# Nanobody swaps against p2-like prophage tail protein X

The binder covers a surface of p2-like prophage tail protein X, from Novispirillaceae, made up of a short helix, neighbouring strands and a stretch of loop near the C-terminus. All structures and binding effects described here are computed, and none is measured.

Target: MRTYAVDQDGIRLDRVVLDAYGTLAGAYEAVIEANPGLAGRIQALMAGDVVNLPSLPNPVQGAALPQRLFD

Starting nanobody: QVQLQESGGGLVQAGGSLRLSCAASGYSIRFFDMGWYRQAPGKEREFVAAISDGGRTKYADSVKGRFTISRDNAKNTVYLQMNSLKPEDTAVYYCAAESIYLPGHFYWGQGTQVTVSS

The two are predicted to dock like this:
Amino acid sequence: MRTYAVDQDGIRLDRVVLDAYGTLAGAYEAVIEANPGLAGRIQALMAGDVVNLPSLPNPVQGAALPQRLFD
Amino acid sequence: QVQLQESGGGLVQAGGSLRLSCAASGYSIRFFDMGWYRQAPGKEREFVAAISDGGRTKYADSVKGRFTISRDNAKNTVYLQMNSLKPEDTAVYYCAAESIYLPGHFYWGQGTQVTVSS
Repeated sequence: MRTYAVDQDGIRLDRVVLDAYGTLAGAYEAVIEANPGLAGRIQALMAGDVVNLPSLPNPVQGAALPQRLFD
Repeated sequence: QVQLQESGGGLVQAGGSLRLSCAASGYSIRFFDMGWYRQAPGKEREFVAAISDGGRTKYADSVKGRFTISRDNAKNTVYLQMNSLKPEDTAVYYCAAESIYLPGHFYWGQGTQVTVSS
């Protein structure tokens, strides 16, 4: 699990999730669950907050395509 | 929403060079492994090159020494420098993105045509 260090006040958690995952679907709830200490500040994070970003593997679609770019 | 837009394709003579760009929007590529694939008519899409979030690179054997992948996280853009082009490099080139937090899930661009004439 990698972390995201917040570098300014007022960052929204949903923006962090979009930047890191490319989508909110399924990822936003997982990030909230991985960061119970941030529940009161998800609309305006503070500089110095550390956001835990869980890995969320999905099944690969399209058997002719690679499963991963890197191992 | 993740969007990838390729550009820089075109017609070039064998032995020539092209530089492809892939501009990303809706996310920060610093959290993504990025790659290029290509597809010629009637053939399956094939791997060309990839660059990890940390800057490690890998290439298909058919392009090693001729193509160079790079990334510019500040511009949210990935590049493919293609040198010593051959007619067999003719294809639609697709940019691909895989979040390090969503392994196995790929985002794809629309593709840019590269045509290498003999």

Numbering runs sequentially along each chain, without an antibody scheme. Every swap is in the nanobody, and each round is compared with the running best.

## Round 1: Y27I and D53H

In CDR1, Y27 rests against target D19, while D53 in CDR2 forms a salt bridge with target R2. Together, the swaps are predicted to stabilize the complex, and both enter the running best. I27 only grazes target L18, D19 and G22, H53 hydrogen-bonds to R2, and binder R30 now meets target Y4. This round alone cannot apportion the credit.

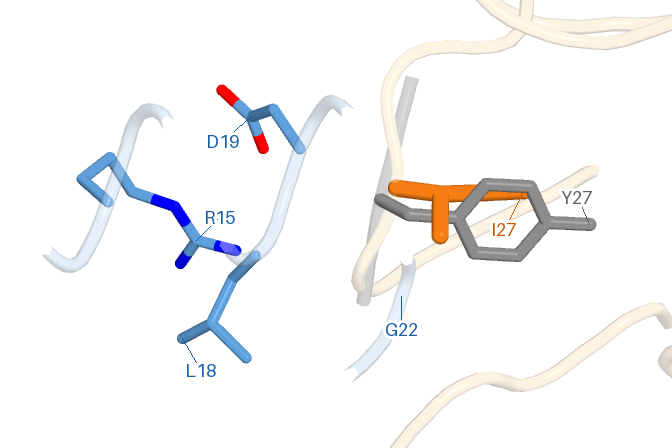
Y27I near target R15, L18, D19 and G22, with the old side chain gray, the new one orange and target residues blue. In every panel, a dashed line is a polar contact in that particular model; the text counts only contacts that most of the models share.

## Round 2: I100D

I100 in CDR3 lies against target R2. Aspartate leaves predicted stability about the same and is not kept. It adds a salt bridge to R2, and binder R30 and Y101 gain hydrogen bonds to the target. The cost of stripping water from the carboxylate may cancel these gains.

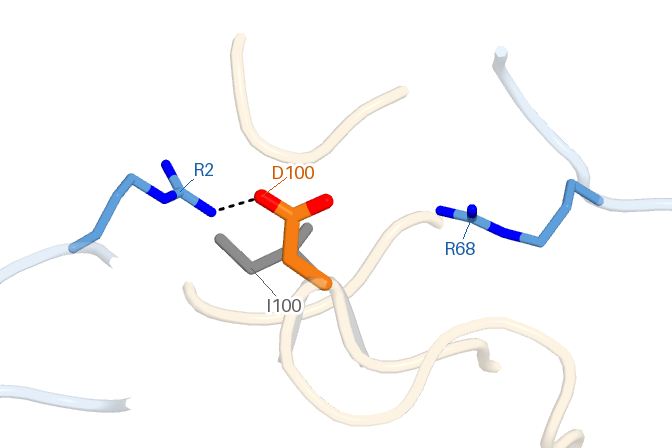
I100D with target R2 and R68.

## Round 3: G104I

The backbone of G104 in CDR3 hydrogen-bonds to target N58. Isoleucine is predicted to destabilize the complex greatly, so glycine stays. The variant cannot be placed reliably, leaving its contacts unknown. The loop may need glycine's backbone freedom or lack room for a branched side chain.

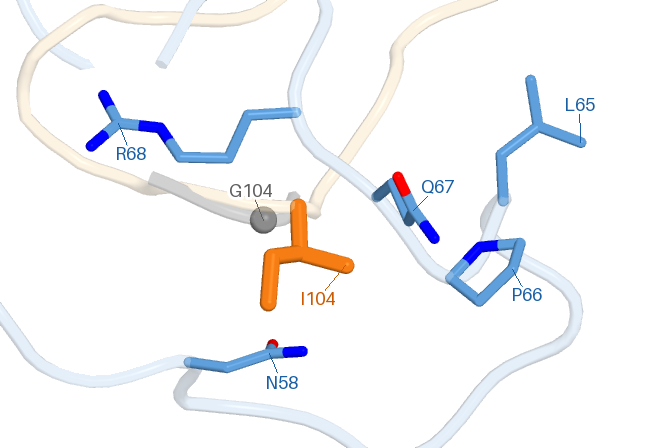
G104I with target N58 and L65 through R68.

## Round 4: I27T

Binder I27 brushes target L18, D19 and G22. The swap to threonine is predicted to destabilize the complex and is dropped. No dependable binding geometry emerges, but a hydroxyl may suit this spot less well than hydrocarbon does.

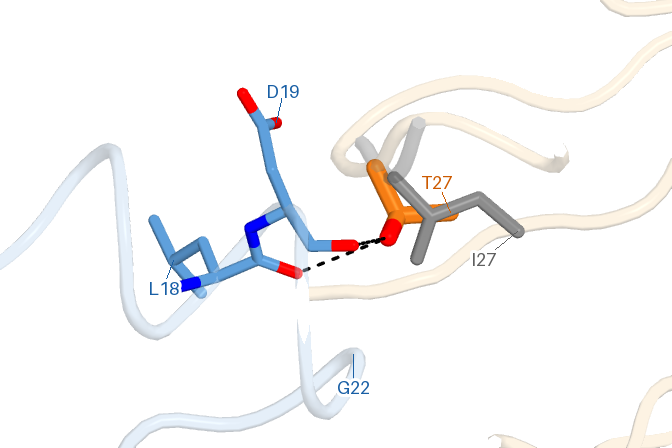
I27T beside target L18, D19 and G22.

## Round 5: Y101F

Y101 in CDR3 nestles among target R2, A20, Y21 and L53, with a backbone hydrogen bond to L56. Phenylalanine is predicted to stabilize the complex and joins the running best. The contacts are unchanged, so the gain may come from removing a hydroxyl from largely nonpolar surroundings.

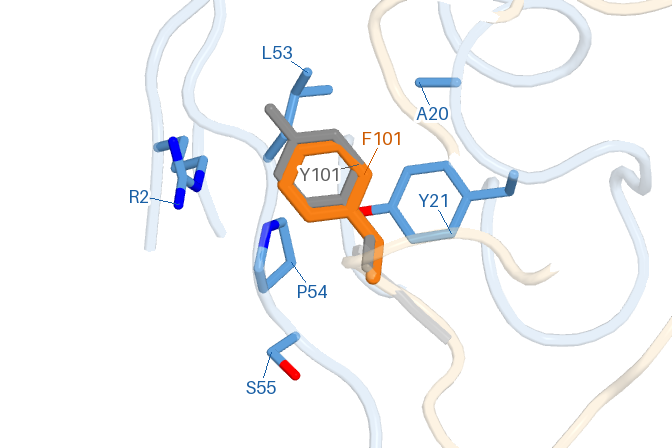
Y101F among target R2, A20, Y21 and L53 through S55.

## Round 6: S28E

S28 in CDR1 sits against target D19, and their backbones share a hydrogen bond. A large destabilization is predicted for glutamate, and serine stays. The backbone bond survives, but E28 brings negative charge close to D19, making repulsion the likely cause. Binder G26 also loses its backbone hydrogen bond to target R15.

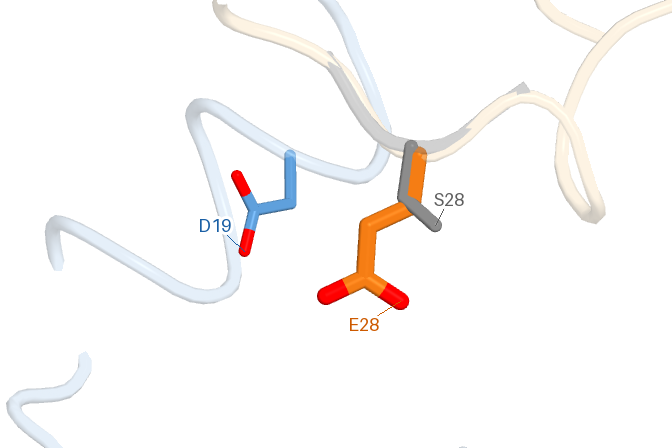
S28E next to target D19.

## Round 7: H53D

Binder H53 hydrogen-bonds to target R2. Restoring aspartate is predicted to stabilize the complex, and the running best takes it. The salt bridge returns, and a full negative charge probably suits arginine better than histidine does. This suggests that Y27I supplied the gain in round 1.

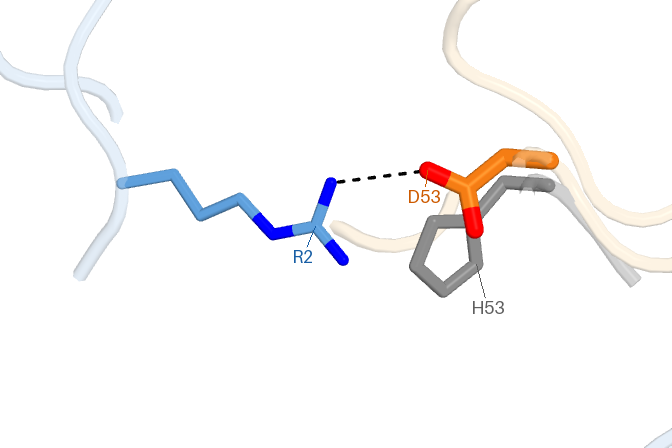
H53D facing target R2.

## Round 8: I51V

I51 in CDR2 makes only glancing contact with target F70. Predicted stability hardly moves with valine, so isoleucine remains. V51 skims F70 in the same way, suggesting that the missing carbon does little at the interface.

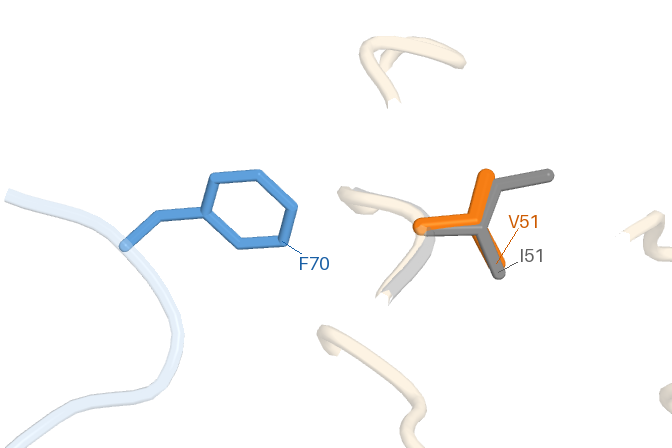
I51V near target F70.

## Round 9: F31M

F31 in CDR1 lies across target Y4, D19 and A20. Methionine is predicted to destabilize the complex and is set aside. It keeps D19 and A20 but loses Y4, probably because a thin, flexible chain covers less of this patch than a ring.

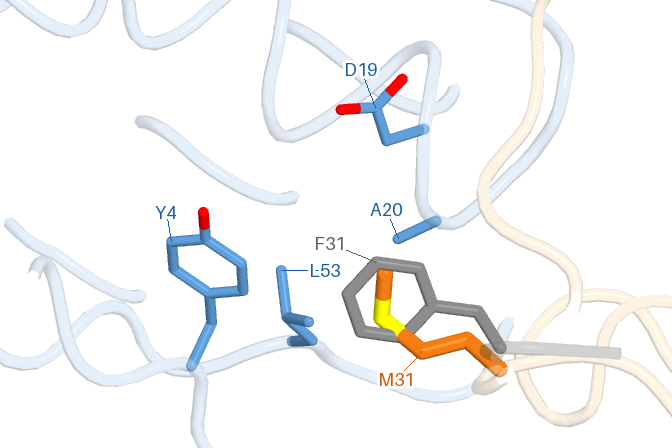
F31M with target Y4, D19, A20 and L53.

## Round 10: I27V

Binder I27 lightly touches target R15, L18, D19 and G22. With valine, the complex is predicted to be about as stable, and the running best is unchanged. The same light contacts persist. Since valine resembles threonine in shape, polarity becomes the likelier explanation for round 4.

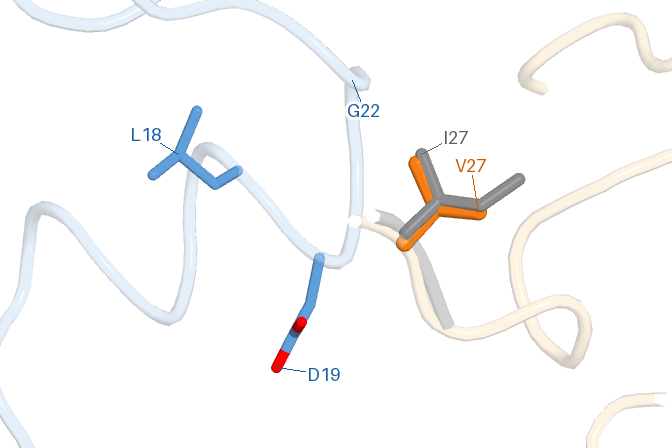
I27V beside target L18, D19 and G22.

## Round 11: I100Y and F101V

Binder I100 contacts target R2, and F101 contacts R2, A20, Y21 and L53. The pair is predicted to destabilize the complex, and neither swap is kept. Y100 still meets R2, while V101 gives up R2 and A20 and picks up P54. Binder F31 gains target L53, but F106 loses target R68. Valine may underfill the site, though tyrosine could share the blame.

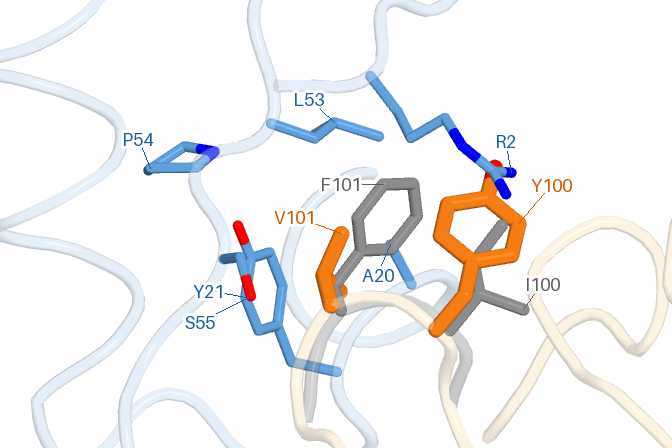
F101V and I100Y with target R2, A20, Y21 and L53 through S55.

## Round 12: F31W

Binder F31 again starts against target Y4, D19 and A20. Tryptophan is predicted to stabilize the complex and is carried forward. W31 retains Y4 and A20 and trades D19 for L53, while binder F32 gains target Y21. The broader ring probably covers more nonpolar surface, consistent with methionine's poorer showing.

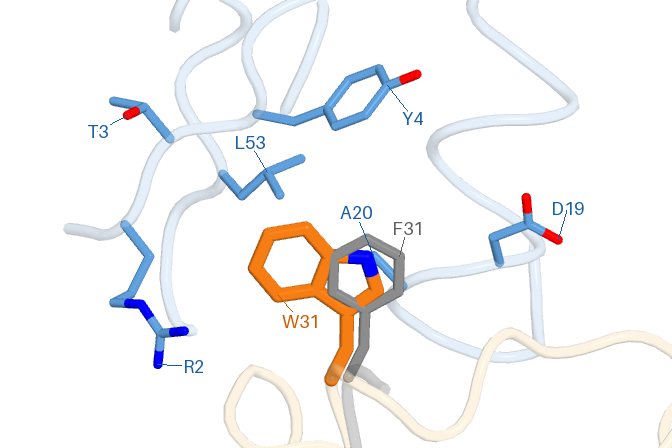
F31W with target R2 through Y4, D19, A20 and L53.

## Round 13: P103S

P103 in CDR3 leans on target R68. Serine brings no clear change in predicted stability, so proline stays. S103 keeps that contact, hydrogen-bonds to R68 and makes a backbone hydrogen bond to target N58. These bonds may only offset the loss of proline's rigidity.

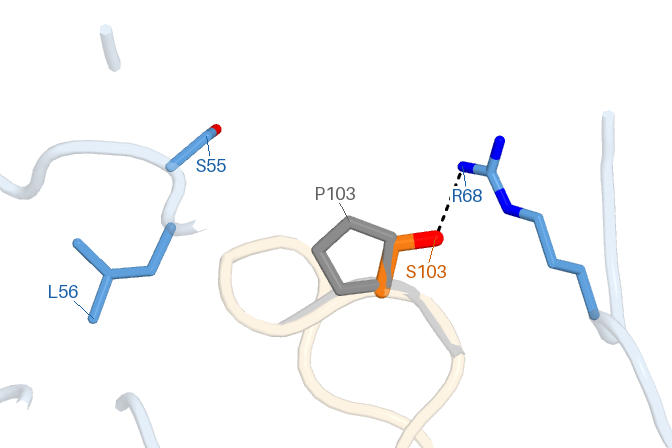
P103S with target S55, L56 and R68.

## Round 14: G35P

G35 in CDR1 just reaches target L69. The prediction for proline is essentially neutral, and it is not adopted. P35 presses more fully against L69, but binder Y37 loses target P66 and L69, and binder E98 loses its salt bridge to R68. Gain and losses seem to balance.

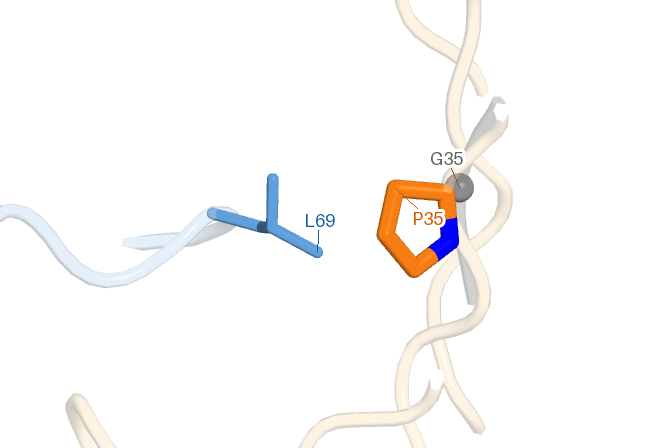
G35P beside target L69.

## Round 15: I100W

Binder I100 still rests on target R2. Tryptophan is predicted to destabilize the complex, so isoleucine is retained. W100 reaches target M1 and S55 as well as R2, yet binder F32 and S99 no longer lie against target Y21. The bulky ring may shift the loops away from the helix.

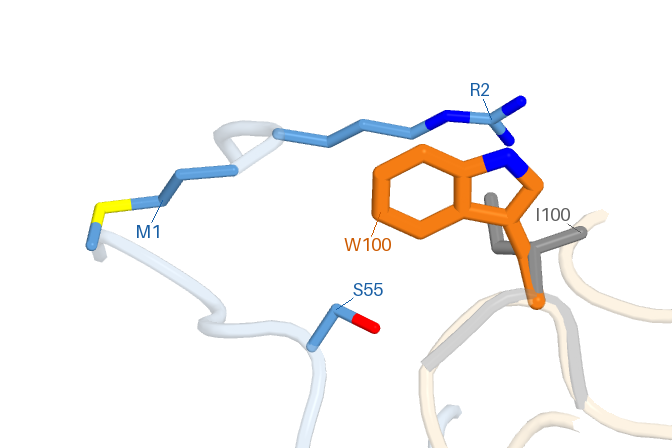
I100W with target M1, R2 and S55.

## Round 16: M34A and F101V

M34 in CDR1 grazes target L69, and binder F101 contacts R2, A20, Y21, L53 and S55. Destabilization is predicted for the combination, and both swaps are dropped. A34 still grazes L69, V101 loses S55, and binder F32, S99 and L102 lose their close fit with target Y21. F101V features in two unfavorable pairs but is never tested alone, and alanine could also loosen the nanobody's core.

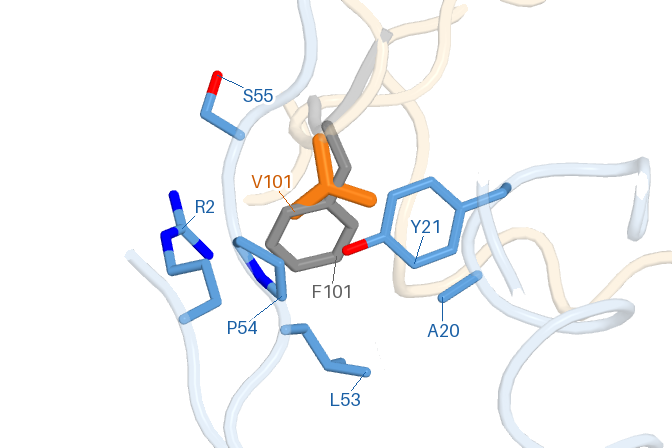
F101V among target R2, A20, Y21 and L53 through S55.

## The final design

The best design overall comes from round 12 and carries Y27I, F31W and Y101F, with D53 back as it began. It is predicted to form a far more stable complex than the starting nanobody, with a confidently modelled interface.

Final nanobody: QVQLQESGGGLVQAGGSLRLSCAASGISIRWFDMGWYRQAPGKEREFVAAISDGGRTKYADSVKGRFTISRDNAKNTVYLQMNSLKPEDTAVYYCAAESIFLPGHFYWGQGTQVTVSS

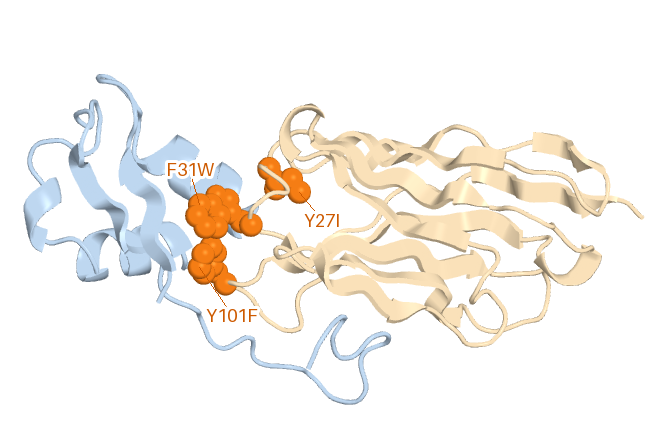
The whole final complex, with the target pale blue, the binder pale orange and side chains that differ from the start as orange spheres.

## What this target wants

The predictions favor aromatic coverage around target A20, Y21 and L53: tryptophan at binder position 31, which also reaches Y4, and phenylalanine at 101. They favor aspartate at 53 to pair with target R2, isoleucine or valine at 27, serine at 28 and glycine at 104.

The target's C-terminal loop, including P66, R68, L69 and F70, is held by binder D33, Y37, A50, S52, R56, K58, E98 and F106. These go unswapped, so their preferences remain untested.

The predictions argue against negative charge at 28 beside target D19, threonine at 27, methionine at 31, tryptophan at 100, isoleucine at 104 and, less certainly, valine at 101. Extra polar contacts from positions 100 and 103 bring no clear predicted benefit.